# Pairing strands and covering side chains on an asparaginyl-tRNA synthetase

An exposed β-strand poses a double chemical problem: its backbone needs precisely placed hydrogen-bond partners, while its side chains need a surface of matching shape and polarity. This site on asparaginyl-tRNA synthetase from Gammaproteobacteria combined such strands with aromatic rings and charged loops, and the binder set against it was a 76-residue minibinder. All structures and changes in binding described here came from computer prediction, with no laboratory measurement.

Target sequence: MSVVPVADVLQGRVAVDSEVTVRGWVRTRRDSKAGFSFLAVYDGSCFDPVQAVINNSLPNYNQEVLRLTTGCSVIVTGKVVLLRVRVKALRSRRPAWK

Starting binder sequence: ERPYLAINSAEISISVIKETIENPEEVEQVDELFVYQRVLLQDDGKWYRFFILAVFEDDGETAQVLAAMRKRAKHQ

Predicted starting complex, target first:
């Protein structure tokens, strides 16, 4: 299984931890100071994009990822992640709205 | 909430993930996403900086871990 629709990923039809490829277009890109980029990719299979999380250790990150803008066509291969971790006292660590 | 695609994610134990989220040295927020960092000594005797990307469920106690990475850190 290599290329799947965005809708299949979002609807849980693709096994967690499996590696898949999605083809589509960039809706948004956001970057963290820690070296992660968050790429929203849509392909017309549904309205919502899938988020791809990319880190700066990826080969050609500066040449390929940081140049991506809205409307760029893209082929993304990655692992489907749905890992949940119960954490103690996390709400005391989250920014509280004041 | 929604599944994500993680590219180039490292294999990191659940205990390290929990420690980094519960006792972070640095926290960055990008929209609904949080990046937690801390340095930990591992069983091989080496120091690593761990990076955990997470989003939280409405209960504020359950984190969806989207990516986990580590880099060698210099011991001070």
């Amino acid at each position: 299984m290599s290329v799947v629709p965005v809708a299949d990923v979002l609807q849980g039809r693709v096994a967690v931890d499996s590696e898949v490829t999605v083809r589509g277009w960039v809706r948004t890109r956001r970057d963290s100071k820690a070296g992660f980029s968050f790429l929203a990719v849509y392909d017309g299979s549904c309205f919502d994009p899938v988020q791809a999380v990319i880190n700066n250790s990826l080969p050609n990150y500066n040449q390929e990822v940081l140049r991506l803008t809205t409307g760029c066509s893209v082929i993304v291969t990655g692992k489907v992640v749905l890992l949940r971790v119960r954490v103690k006292a996390l709400r005391s660590r989250r920014p509280a709205w004041k | 909430e929604r599944p994500y695609l993680a590219i180039n994610s490292a294999e990191i134990s659940i205990s390290v993930i929990k420690e980094t989220i519960e006792n972070p040295e640095e926290v960055e927020q990008v929209d609904e996403l949080f990046v937690y960092q801390r340095v930990l000594l591992q069983d091989d005797g080496k120091w690593y900086r761990f990076f955990i990307l997470a989003v939280f469920e409405d209960d504020g106690e359950t984190a969806q871990v989207l990516a986990a990475m580590r880099k060698r850190a210099k011991h001070q």

In the starting model, the binder's first strand paired with the target backbone at Q51 and V53 on one side and K79 and V81 on the other. Its fifth strand paired with target L83, V85 and V87, its helix lay against the same stretch, and its middle strands covered target F36 and F38. Each variant was compared with the template, meaning the best design up to that point.

## The sheet face near target F38

The first variant carried L33→Y/V65→I. Binder L33, on the third strand, had rested against target F38, while V65, on the fifth, had paired with the backbone of target L83 and touched L83 and V85. This variant was predicted to bind far more tightly and became the template. Both new residues kept their predecessors' partners, and elsewhere binder I7, N8 and I21 gained packing while a few other contacts lapsed. Larger side chains may have filled the interface better, but this comparison could not divide the credit between them.

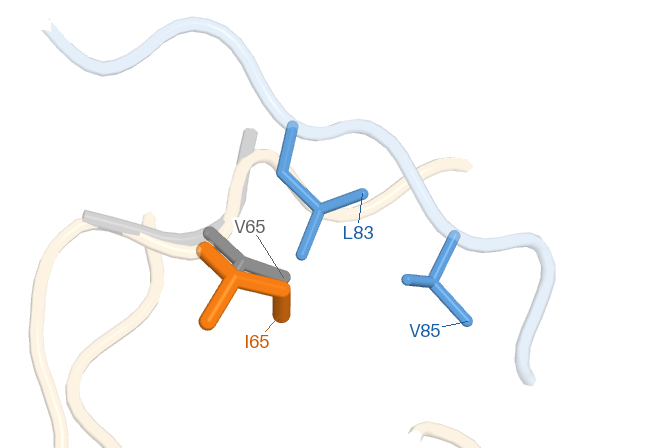
Binder V65→I is shown beside target L83 and V85, with the old side chain gray, the new one orange and target residues blue. These views use one predicted model apiece and draw its polar contacts as dashes; a bond that most other predictions lack is treated as absent in the text.

Y33→F removed the hydroxyl from the binder ring lying against target F38. The calculation had no real preference, so the template kept Y33. The phenylalanine touched target F38 and Q51, suggesting that the ring could serve here without its hydroxyl.

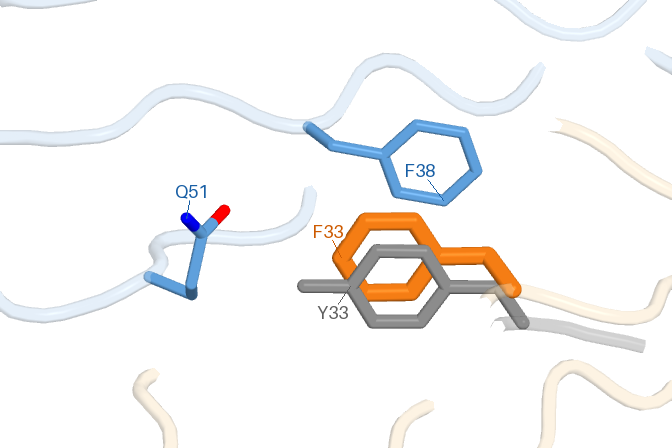
Binder Y33→F is shown with target F38 and Q51.

## Around the target loop that begins at V87

In E22→W/E25→D/F51→M, the helix residue E22 had lain against target V87 and K88 and hydrogen-bonded to the K88 backbone. Binder E25 had made a backbone hydrogen bond to target R93, and F51 had covered target A34 and F36. The combination was strongly disfavored by the calculation. W22 kept the packing but lost the hydrogen bond, D25 made no lasting contact, and M51 reached only F36. Either lost polar contacts or thinner cover over target A34 could have contributed.

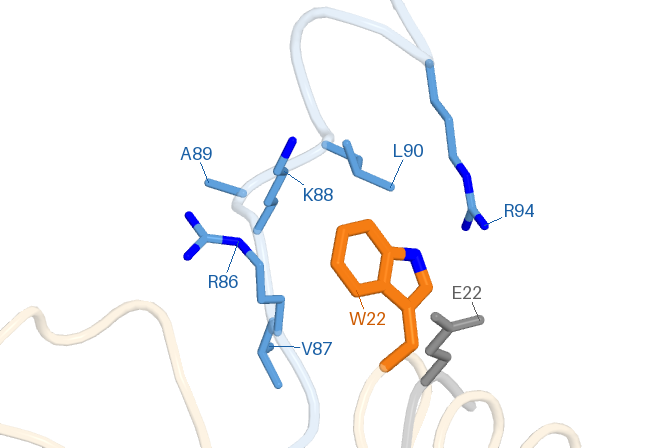
Binder E22→W is shown near target R86, V87, K88 and A89.

Next came F56→Y/K71→L. On the binder's fourth strand, F56 had touched target A89 and R91; on its fifth, K71 had hydrogen-bonded to target N56. By the model, this variant was much less likely to bind. It could not be placed reliably on the target, so no contacts were available to explain the result. Leucine cannot replace lysine's side-chain hydrogen bond, but the added hydroxyl at position 56 could also have been responsible.

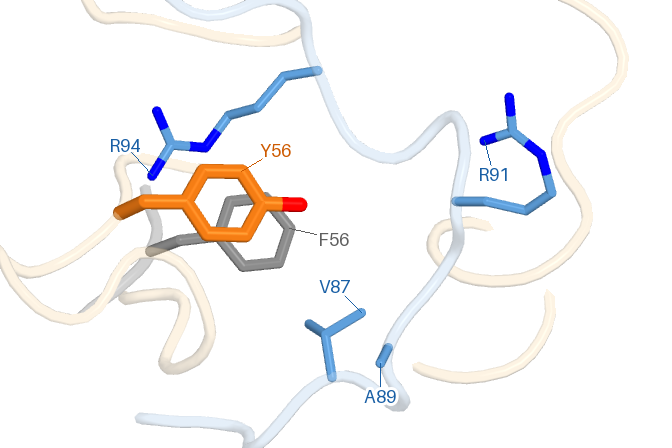
Binder F56→Y is shown with target V87, A89, R91 and R94.

L66→V shortened a fifth-strand residue that had only grazed target V81. Predicted binding stayed about level, and the template was retained. V66 settled against target V53, and although valine's branched side chain generally suits a strand, the new contact brought no evident advantage in this background.

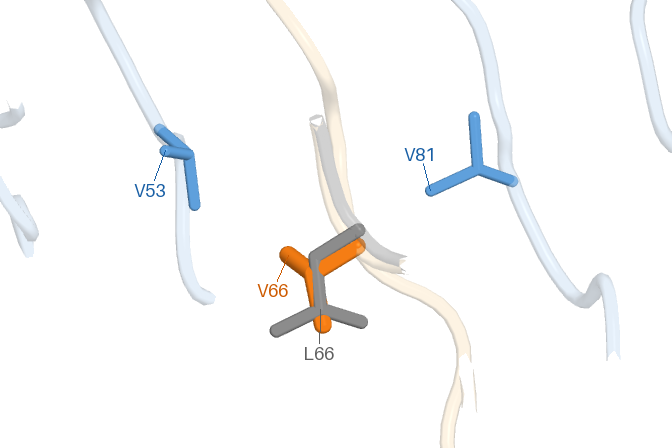
Binder L66→V is shown with target V53 and V81.

Y36→L replaced a third-strand tyrosine that had touched target L90 and hydrogen-bonded to its backbone. The variant was about as likely to bind as the template, by the model, and was not kept. L36 had no consistent partner, but binder V27 and F34 picked up target W97, which may have offset the loss.

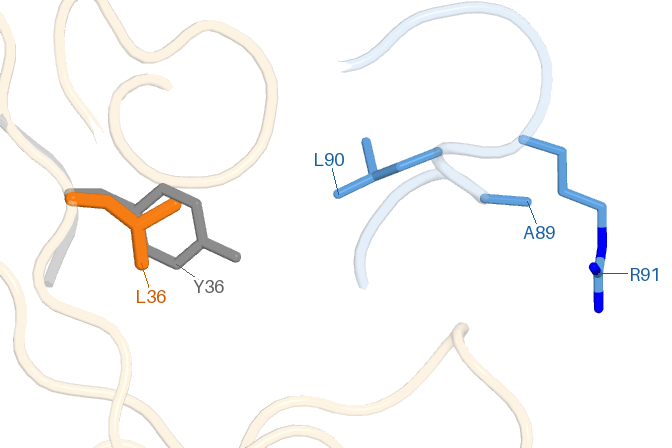
Binder Y36→L is shown beside target A89, L90 and R91.

N8→Y/E22→D altered two separate spots. Binder N8, just past the first strand, had touched target L58 and made a backbone hydrogen bond to N55, while E22 had held target V87 and K88. This design was expected to be a much weaker binder. Y8 kept its partners and added target S57; D22 still bonded to K88 but no longer reached V87. Nearby, binder I7 lost its hydrogen bond to target N55, and K18 lost its packing against target V85. The bulkier ring, the shorter acid or both may have unsettled their neighbors.

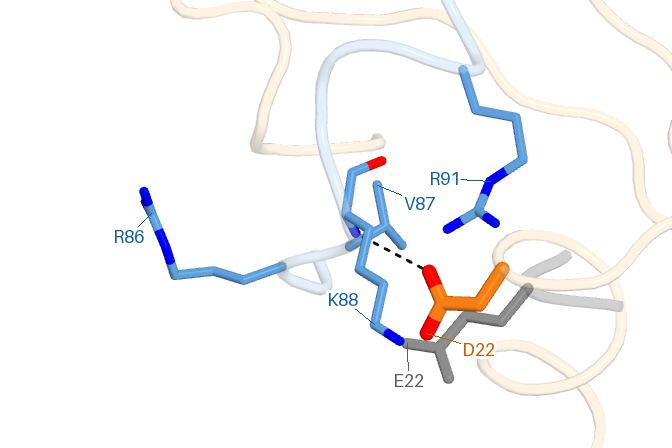
Binder E22→D is shown with target R86, V87, K88 and R91.

## The binder's first strand and the interface rim

In L5→I/P24→W, binder L5 had sat among target V22, V50, A52 and V80 while pairing with the Q51 and V53 backbone. P24, in the loop after the helix, had touched target L90. The variant was predicted to bind more weakly. I5 preserved the pairing but exchanged target V80 for V20 and G78, and W24 lay against target R91 and bonded to its backbone. Binder I7 lost contacts with target A52 and N55, so the altered branching may have shifted the first strand, though the tryptophan's effect could not be separated.

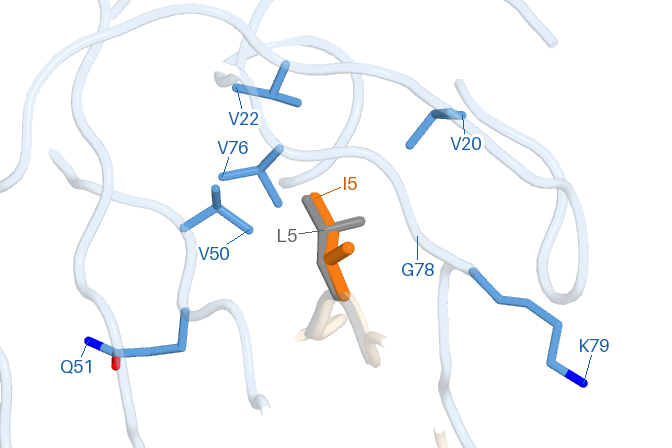
Binder L5→I is shown among target V20, V22, V50 and G78.

I14→F/V30→D/A68→S changed the helix and two strands. Binder I14 had touched target L83, V30 had met target S32 and F38, and A68 had only brushed target F36 and N55. The calculation neither favored nor disfavored the set, and the template stood. F14 moved to target V85, D30 formed a salt bridge with target R30, and S68 remained marginal. The new charge pair may have balanced losses elsewhere, including binder E28's hydrogen bond to target K33.

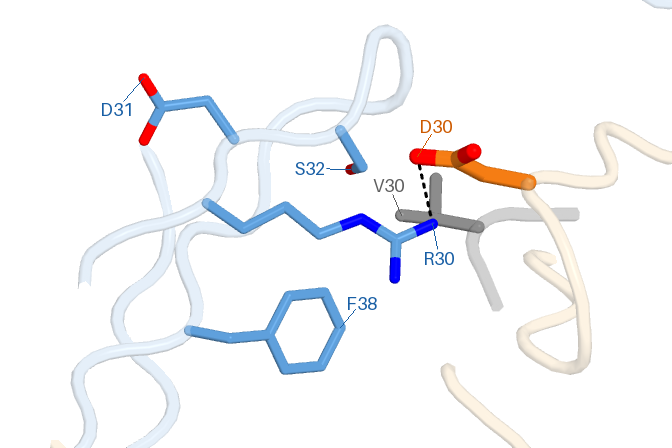
Binder V30→D is shown with target R30, D31, S32 and F38.

Q29→M replaced a second-strand residue in glancing contact with target R91. Expected binding was essentially unchanged, so Q29 stayed. The methionine found no regular partner, consistent with a position that contributed little to the interface.

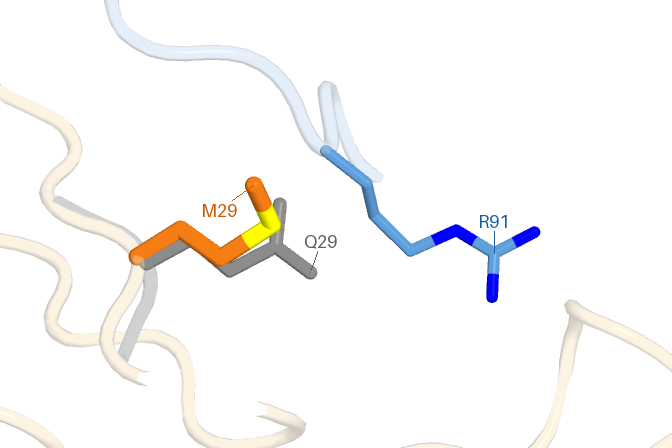
Binder Q29→M is shown near target R91.

On the same strand, E25→K reversed the charge of a residue that had made a backbone hydrogen bond to target R93. The model rated binding about equally likely, and the mutation was not carried forward. K25 made no persistent contact, which suggested that the bond to R93 was dispensable.

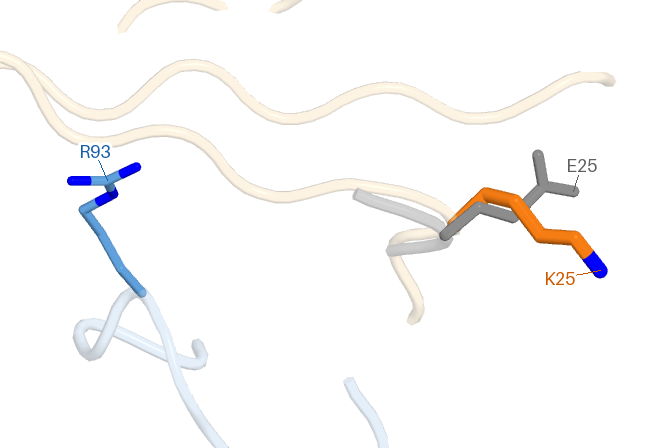
Binder E25→K is shown near target R93.

## The binder's fifth strand and surrounding polar contacts

E1→Q/I65→V/L66→V neutralized the first side chain and trimmed two adjacent ones. Binder E1 had scarcely reached target L82 and R84, I65 had engaged target L83 and V85, and L66 had skimmed target V81. The variant was expected to be a stronger binder, and all three mutations entered the template. Q1 stayed peripheral, V65 kept the same packing and backbone pairing, and V66 met target V53. Because L66→V alone had been neutral, the gain probably involved the other mutations or their combination; the contacts did not settle it. Restoring V65 also hinted that Y33 had mattered more in the first variant.

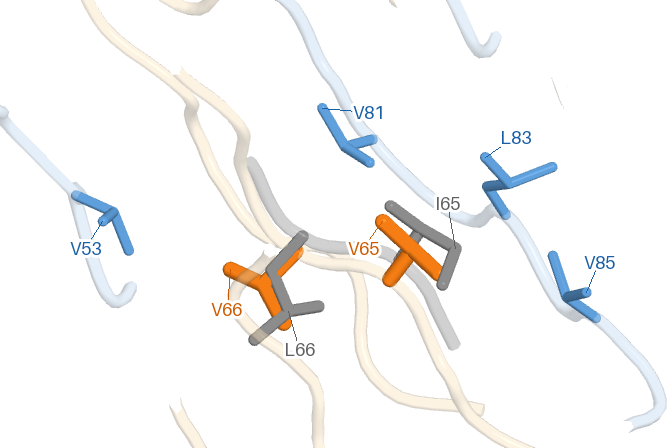
Binder I65→V/L66→V is shown with target V53, V81, L83 and V85.

K18→Y/D31→A/Q64→M made three polar positions more hydrophobic. Helix residue K18 had lain against target V85 and bonded to the R86 backbone, binder D31 had formed a salt bridge with target R30, and Q64 had lightly met target V81 through R84. The calculation disfavored this variant by a wide margin. Y18 retained the lysine's contacts and M64 rested on target L82 and R84, but A31 could only touch R30. Losing the salt bridge was a plausible cost, as was binder N8's release of target N55 and L58.

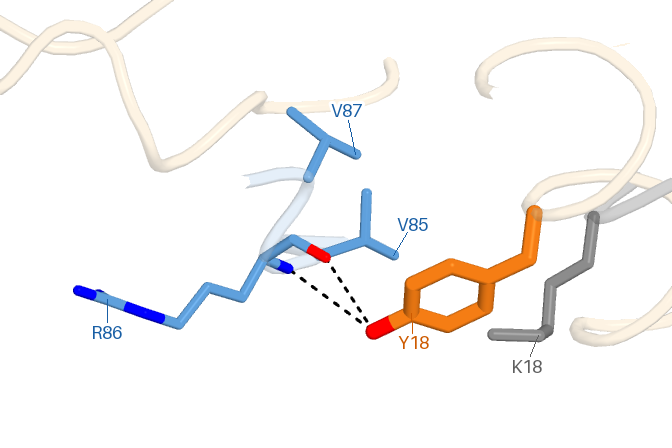
Binder K18→Y is shown beside target V85, R86 and V87.

In R2→K/E28→Q/V66→E, binder R2 had been at the fringe of target Q51, V81 and L82. E28 had nestled against target S32 and K33, bonding to the K33 and A34 backbone, and V66 had touched target V53. Binding was predicted to be far weaker, and no dependable arrangement of the complex emerged. With no contacts to inspect, chemistry offered two possibilities: a carboxylate beside target V53 would be costly to bury, and a neutral amide might hold the target's backbone NH groups less well than glutamate had.

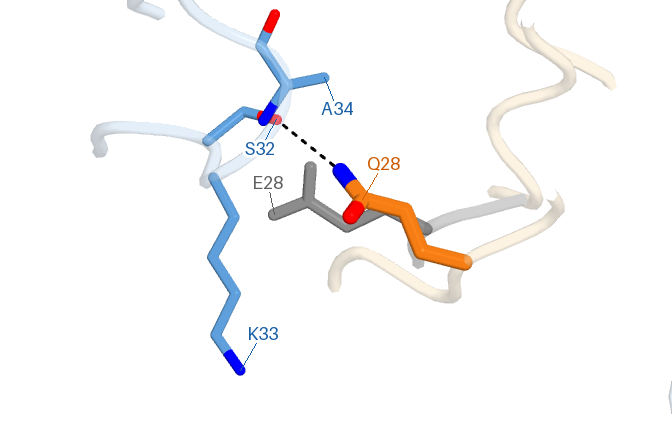
Binder E28→Q is shown with target S32, K33 and A34.

## The aromatic patch of target F36 and F38

E28→S/Y33→I/L53→W reshaped the binder's sheet face. E28 had held the target's S32 to A34 segment, Y33 had covered target F38, and L53, on the fourth strand, had touched target F36, F38 and V53. The model made this variant far less likely to bind. Neither S28 nor I33 maintained contact, while W53 kept the phenylalanines but lost target V53. The shorter residues may have fallen out of reach, or the tryptophan may have propped the surfaces apart.

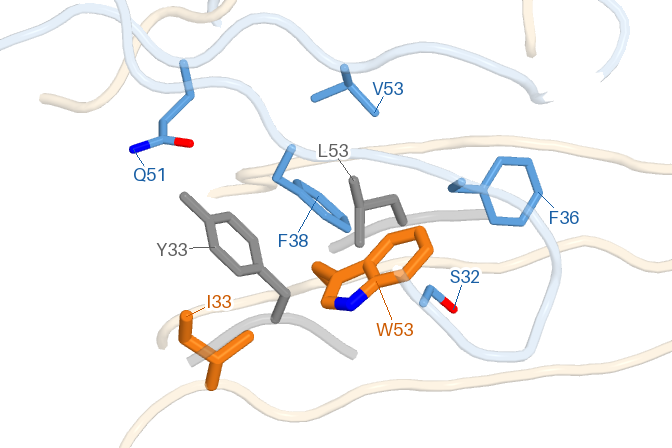
Binder Y33→I/L53→W is shown with target S32, F36, F38, Q51 and V53.

L53→V put a smaller side chain in place of that same leucine against target F36, F38 and V53. This variant was favored by the calculation and became the template. Binder V53 still touched both rings, and binder A6 gained target V81, although binder positions 53 and 66 both lost target V53. As the sole mutation, it could be credited with the gain, perhaps because a compact, strand-favoring residue let the sheet seat more comfortably.

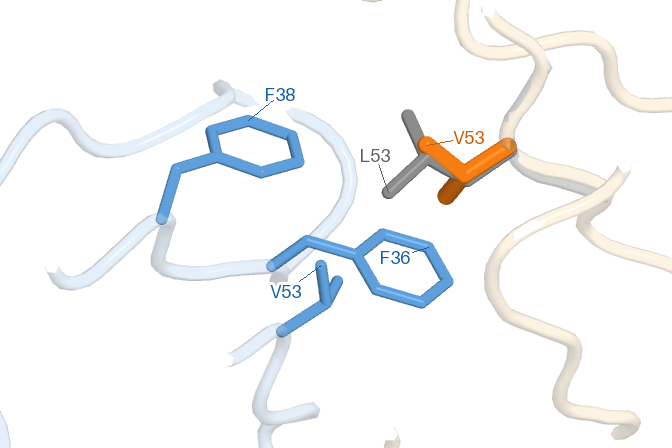
Binder L53→V is shown with target F36, F38 and V53.

## The interface as a whole

The L53→V variant was the best overall. It differed from the start by E1→Q/L33→Y/L53→V/L66→V and was predicted to bind far more tightly, with a confidently modelled interface.

Final binder sequence: QRPYLAINSAEISISVIKETIENPEEVEQVDEYFVYQRVLLQDDGKWYRFFIVAVFEDDGETAQVVAAMRKRAKHQ

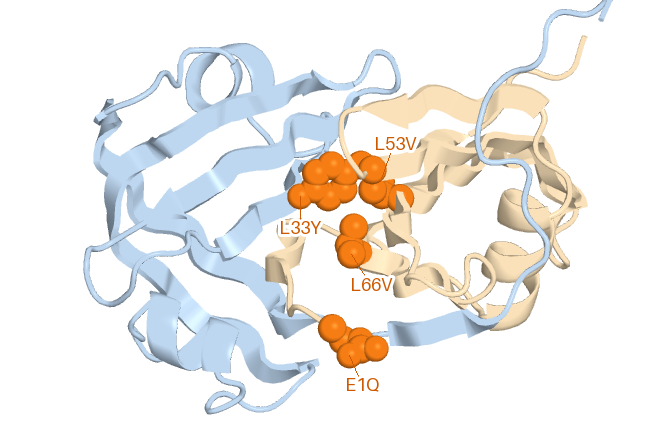
The whole final complex is shown with the target pale blue, the binder pale orange and side chains that differ from the start as orange spheres.

The predictions favored a binder that paired with the target backbone through positions 4 to 7 and 61, 63 and 65, supported by aliphatic side chains at L5, I7 and V65. Over target F36 and F38, they favored an aromatic ring at binder position 33, either tyrosine or phenylalanine, and a compact valine at 53. The best design also held hydrophobic F51, F56 and V66, glutamates at 22 and 28 that reached target backbone groups, and D31 opposite target R30, although the evidence for needing these came from combined mutations.

Binder positions 25, 29 and 36 each tolerated the single substitution tried. The predictions argued against combinations that shortened or removed the acids at 22, 28 or 31, put a charge at 66 or a large ring at 53, or replaced L5, F51 or F56.